# Reading changes to a minibinder for a twin-arginine translocation pathway signal protein

Target, the twin-arginine translocation pathway signal protein from Alphaproteobacteria: MRMKSLDRRDVLKRMTGLMGGGLSASVASGILSGVGPAQAAAFALQTDKHTLKAADMAVLAELADRIIPDTDTPGARAAGVPAYIHLMVSEWYYDDERVRFIAGLKSIDQLSRDHTGKAFLQASEEDRHDLMVRMDRAAAGKSPADNFFLEIKQLTLIGYFTSQIGAEEELRYEAVPGPYEGCVPLSKIGRAWAT

Starting binder, 92 residues in three helices: MKEIFKKNAKNLEKIVKKVGLDEEETKKDLIELNMAFQEAKIELFEDAYDALEPPEDPEEEPEEYEMYKELKASFKKQAELAKAILEKLKKQ

The target site is mostly helical. It offers one hydrophobic patch around M15, M19, I31 and L32, and another around L157, I158, F161 and I165. Its loops at I68–D72 and K142–P144 add polar groups.

All structures and outcomes here are computed, not measured in an assay. Each variant is built on the running best, initially the starting binder, and compared with it.

## L44M/F45A

Problem: Is predicted binding better after L44M/F45A, or not?

Solution: It is far worse. Binder L44 and F45 both lie against target I31 and L32, and L44 also reaches target M19. Losing the aromatic ring may uncover this patch, but the variant cannot be placed reliably, so its contacts are unknown. The start remains the running best.

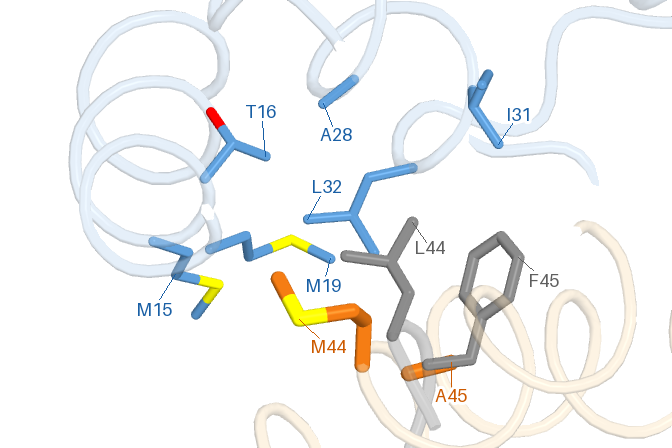
L44M/F45A laid onto the earlier pose near target M19, I31 and L32, with old side chains gray, new ones orange and target residues blue. Here and below, any dashes link polar atoms that lie close in one sampled model; the text follows the consensus of the predictions, so the two can differ.

## L44F/L81A

Problem: How does L44F/L81A alter the way the binder recognises the target?

Solution: Predicted recognition worsens. Binder F44 keeps the leucine's partners and adds target A28, but A81 gives up target I165, E169 and Y173, and the binder shifts. The packing lost at 81 may outweigh any gain at 44, though neither change is tested alone. Both are dropped.

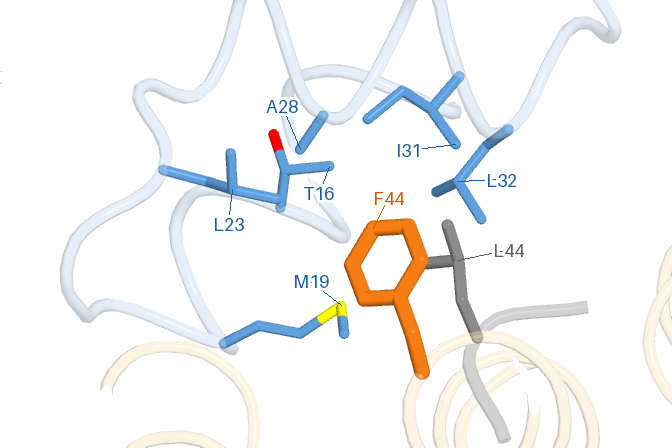
L44F beside target M19, A28, I31 and L32.

## E61Y/A84V

Problem: Will E61Y/A84V let the binder engage the target more strongly?

Solution: No, about as strongly, by prediction. Binder position 61 trades target K4 for packing and a hydrogen bond with target R2, while position 84 loses target Y173 as the pose moves. Gains and losses may cancel, and neither change is kept.

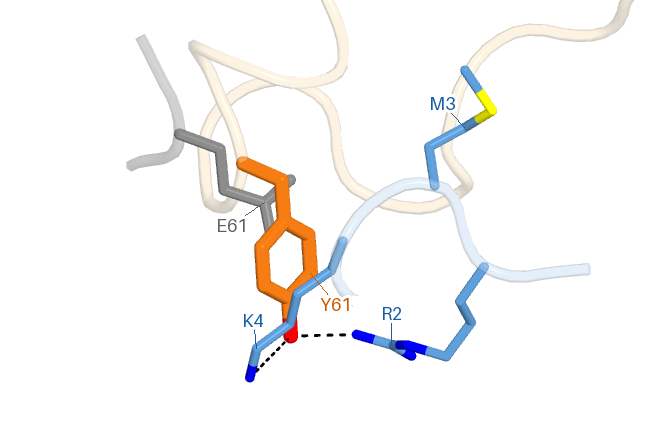
E61Y beside target R2, M3 and K4.

## G20T/K41Q

Problem: Would the G20T/K41Q variant be a stronger or a weaker candidate for binding?

Solution: Far stronger, the prediction suggests, and it becomes the running best. Binder G20 has no stable partner, and T20 only grazes target I67. Binder Q41 merely brushes target I31, where the lysine rests. These light contacts do not explain the gain. It may come from the altered pose, which brings binder M1, F5 and V19 against target M15, L32 and K153, respectively.

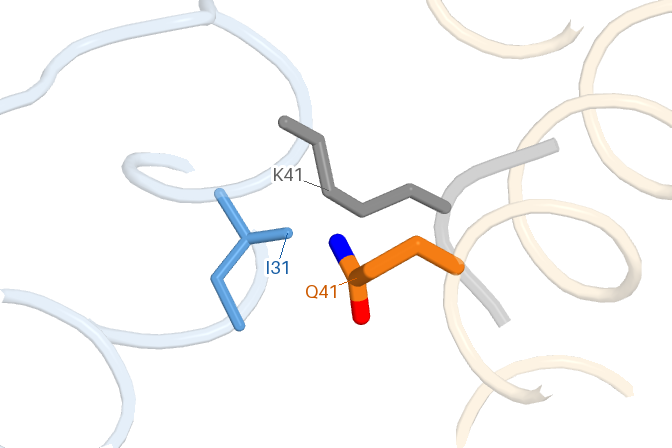
K41Q beside target I31.

## Q41H/L71M

Problem: Does Q41H/L71M make predicted binding better, or not?

Solution: It makes it worse. Binder H41 meets target I165 instead of skimming I31, and M71 adds target V11 to the leucine's partners, R8 and L12. Elsewhere, binder Q78 loses its hydrogen bond to the backbone of target L32, which may cost more than the added packing returns. The pair is set aside.

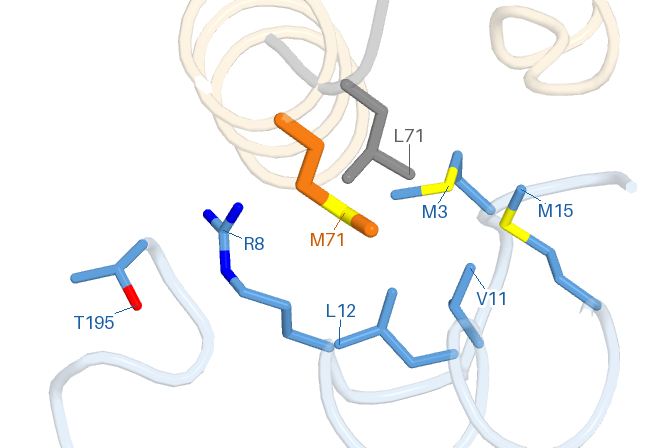
L71M among target R8, V11, L12 and M15.

## V19Q/E64I

Problem: What does V19Q/E64I do to recognition of the target?

Solution: Modelled recognition is essentially unchanged. Binder Q19 still holds target K153 and hydrogen-bonds to the backbone of target I67, but loses the valine's packing on target L157. Binder I64 only grazes target L6 and M15, whereas the glutamate sits against L6. The pose shifts in what looks like an even trade, and the running best stands.

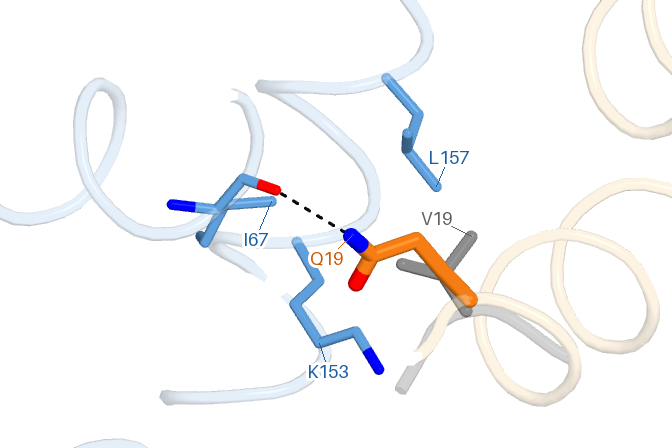
V19Q near target I67, K153 and L157.

## L12A/T26M

Problem: Will the binder engage the target more strongly with L12A/T26M?

Solution: No, it is predicted to engage far less strongly. Binder position 12 still touches target L23, and position 26 goes from brushing target I67 to resting on I68. The binder moves, however, separating its V16 from target L157 and its L21 from target I67. Less bulk at 12 or more at 26 may unsettle the fit. Neither is kept.

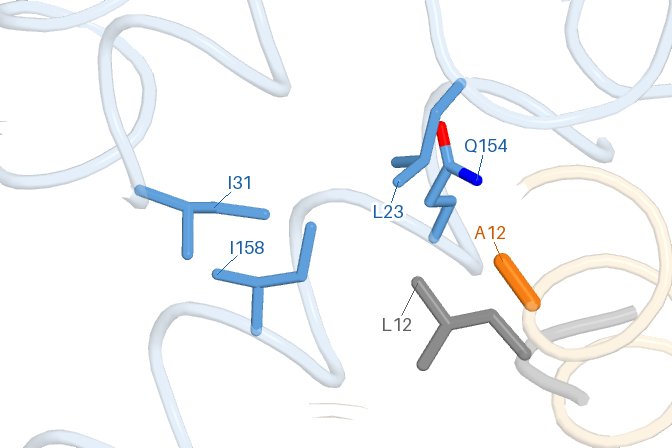
L12A near target L23, I31, Q154 and I158.

## V16T/A48L

Problem: Is V16T/A48L a stronger or a weaker candidate for binding?

Solution: Stronger, by prediction, and both changes join the running best. Binder L48 packs against target L32, which alanine hardly reaches. Binder T16 keeps the valine's packing on target K153, Q154 and L157, though a backbone hydrogen bond to K153 goes. Binder M1 and K2 also gain target L18. Leucine plausibly suits the hydrophobic patch and threonine its partly polar neighbours, but the credit cannot be divided.

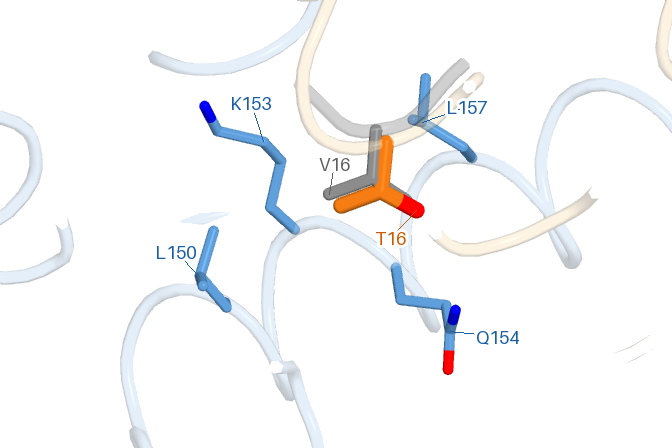
V16T beside target L150, K153, Q154 and L157.

## Q38W/K77Q

Problem: Is binding expected to be better after Q38W/K77Q, or not?

Solution: Not better; it is about the same. Binder W38 replaces a hydrogen bond to the backbone of target F161 with packing on target T162 and I165. Binder Q77 loses the lysine's hold on target R172 and only skims target Y173. The large ring may offset those losses. The running best stays.

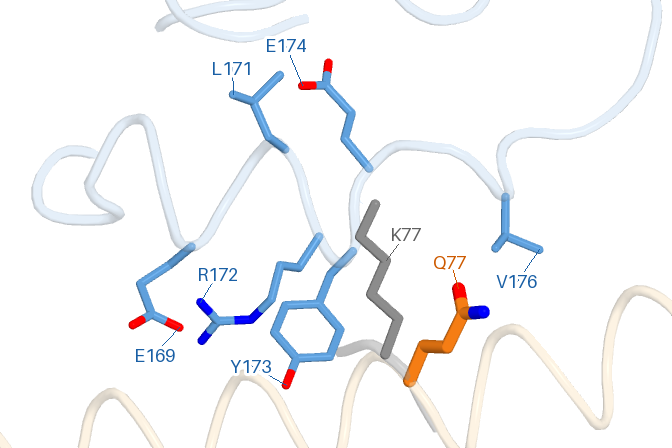
K77Q near target E169, R172 and Y173.

## K69T/L81F

Problem: How does K69T/L81F affect recognition?

Solution: Computed recognition holds level. Binder position 69 has no lasting partner either way. Binder F81 leans on target Y173 instead of the leucine's I165, E169 and R172, suggesting that another large hydrophobic side chain can serve here. Neither change carries forward.

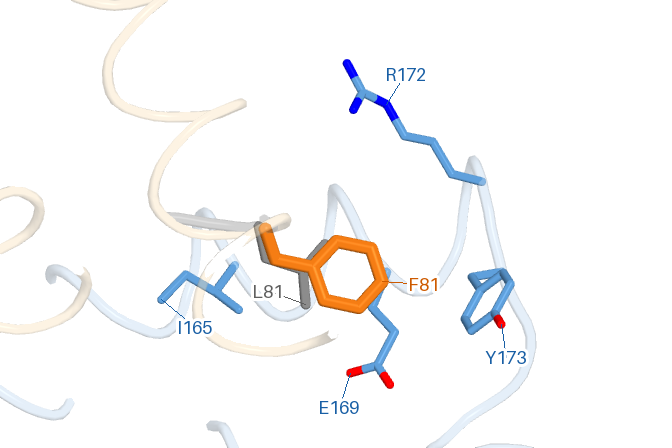
L81F beside target I165, E169, R172 and Y173.

## K2Y/T16Q

Problem: Will K2Y/T16Q strengthen engagement with the target?

Solution: No, predicted engagement weakens. Binder Y2 keeps target L18 and adds M19, while Q16 meets the same target residues as threonine. Nearby, binder E13 and K17 lose their hold on the target's K142–P144 loop. The longer glutamine may disturb that fit, although the tyrosine could also be responsible. Both are dropped.

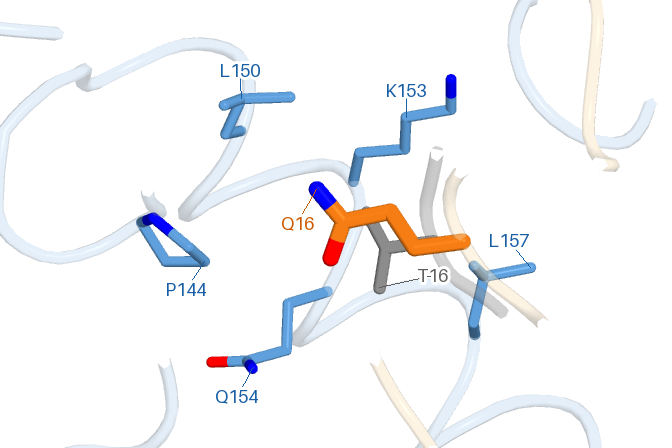
T16Q near target P144, K153, Q154 and L157.

## I15Y/K17F

Problem: Would I15Y/K17F make a stronger or a weaker binding candidate?

Solution: Far weaker, as modelled. Binder Y15 loses the isoleucine's light touch on target L157 and F161. Binder F17 lies on target Q154, but its ring cannot replace the lysine's hydrogen bond to the backbone of target K142. The pose shifts and binder E13 leaves that loop too, perhaps because two bulky rings fit poorly. The running best stands.

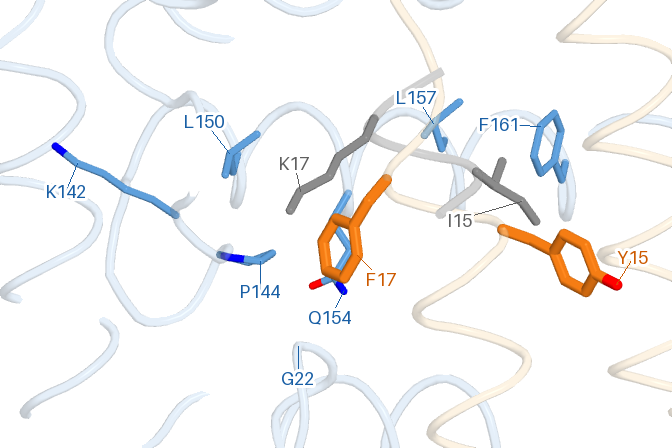
I15Y/K17F near target K142, Q154, L157 and F161.

## K27T/I85Q

Problem: After K27T/I85Q, is predicted binding better, or not?

Solution: It is roughly unchanged. Binder T27 loses packing on target T71 and a salt bridge with target D72, while Q85 keeps the isoleucine's partners, target Q164 and I165. A new salt bridge from binder D22 to target R137 may compensate. The pair is not adopted.

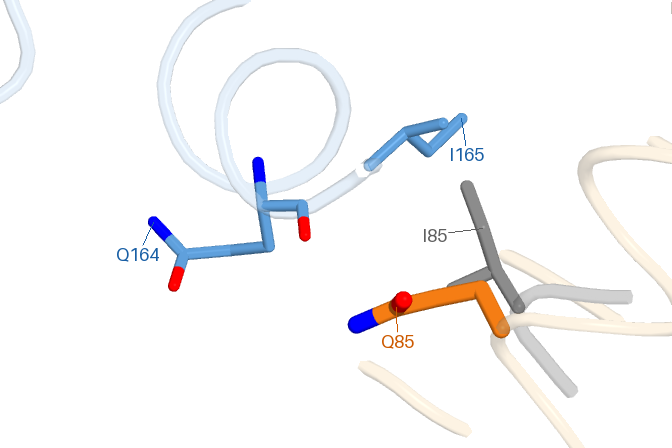
I85Q beside target Q164 and I165.

## F37V/E70G

Problem: How does F37V/E70G alter recognition of the target?

Solution: Recognition is predicted to worsen. Binder F37 spans target I158 and F161, whereas the smaller valine reaches only F161. Binder G70 loses a faint contact with target R8, and glycine tends to loosen helices. Either effect could contribute, and both changes are dropped.

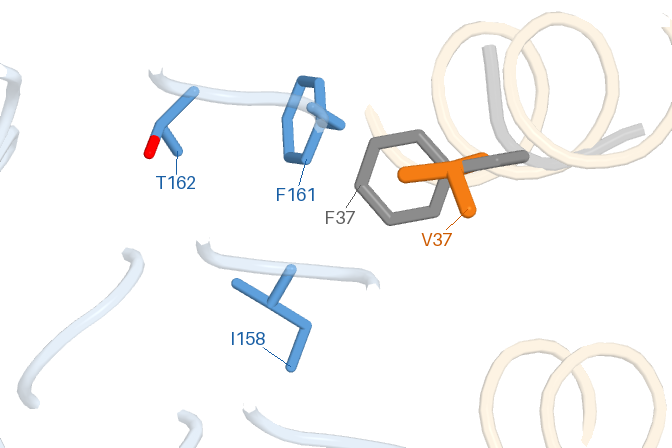
F37V beside target I158, F161 and T162.

## K17R/I85V

Problem: Will K17R/I85V let the binder hold the target more strongly?

Solution: No, the expected strength is about the same. Binder R17, also long and positive, preserves the hydrogen bond to the backbone of target K142. Binder V85 keeps target Q164 and I165 and adds E168. These conservative changes seem to do the same jobs, and neither is kept.

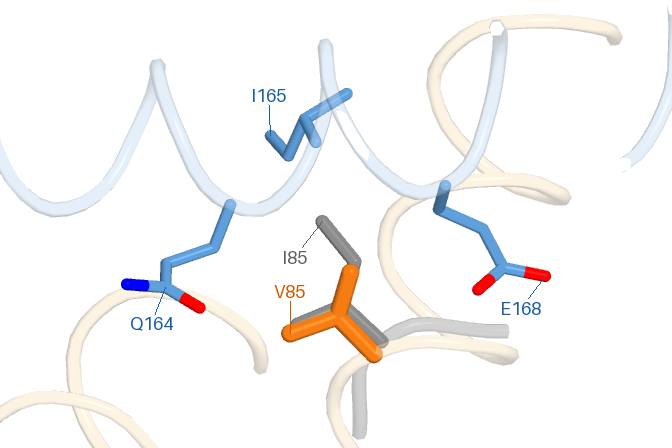
I85V beside target Q164, I165 and E168.

## E13H/K69M

Problem: Would E13H/K69M be a stronger or a weaker candidate?

Solution: Neither; it is predicted to be equivalent. Binder H13 retains the glutamate's packing on target S143 and P144 and hydrogen-bonds to the backbone of target K142. Binder K17 loses its own bond there, so one may simply replace the other. Binder position 69 still has no stable partner. The running best stays.

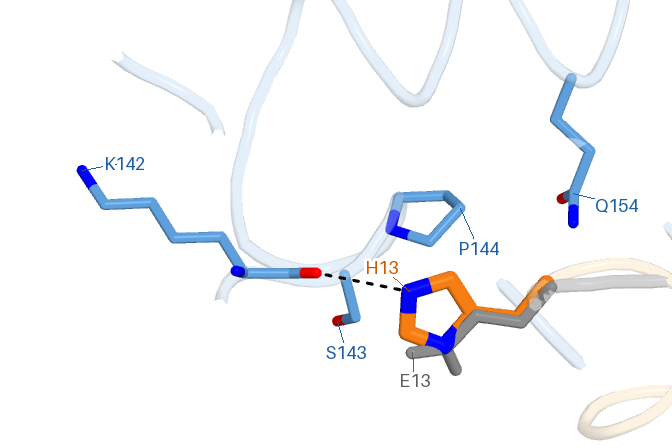
E13H beside target K142, S143 and P144.

## K2R/A9Q

Problem: Is modelled binding better with K2R/A9Q, or not?

Solution: Not better; it is much the same. Binder R2 stays on target L18 and adds a hydrogen bond to its backbone. Binder Q9 rests on target M19, which alanine only grazes, and hydrogen-bonds to target S24. Losses elsewhere, including binder K77 on target R172 and Y173, may cancel these gains. Neither change is kept.

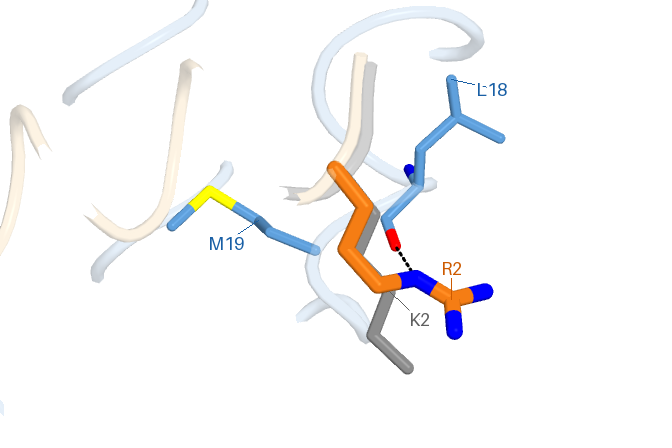
K2R beside target L18 and M19.

## What this target wants from a binder

The overall best carries V16T/G20T/K41Q/A48L and is predicted to bind far better than the start: MKEIFKKNAKNLEKITKKVTLDEEETKKDLIELNMAFQEAQIELFEDLYDALEPPEDPEEEPEEYEMYKELKASFKKQAELAKAILEKLKKQ

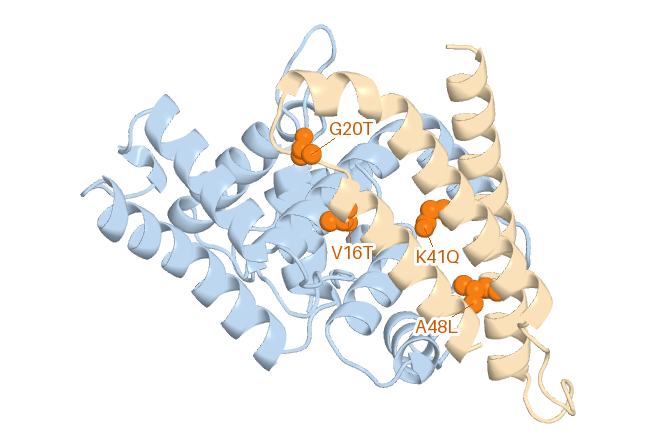
The final complex, with the target pale blue, the binder pale orange and the side chains that differ from the start as orange spheres.

The predictions favor large hydrophobic side chains over both patches. Binder F5, F45, L48 and F75 gather around target L32, while binder L30, L33 and F37 cover target F161. Binder L21 nestles among target I67, M132 and F149, and position 81 accepts leucine or phenylalanine.

At the more polar edges, they favor a binder with compact threonines at 16 and 20, glutamine at 41, and a hydrogen-bond donor at 17 or 13 for the backbone of target K142. Binder positions 27, 69, 77 and 85 appear tolerant of the changes tried.

They disfavor variants that shrink binder L12, F37, F45 or L81, or that put bulkier glutamine at 16 or aromatic rings at 15 and 17. Because the changes come in pairs, these position-by-position preferences are inferences. An added contact often brings no predicted gain when others are lost, so each change is best judged across the whole interface.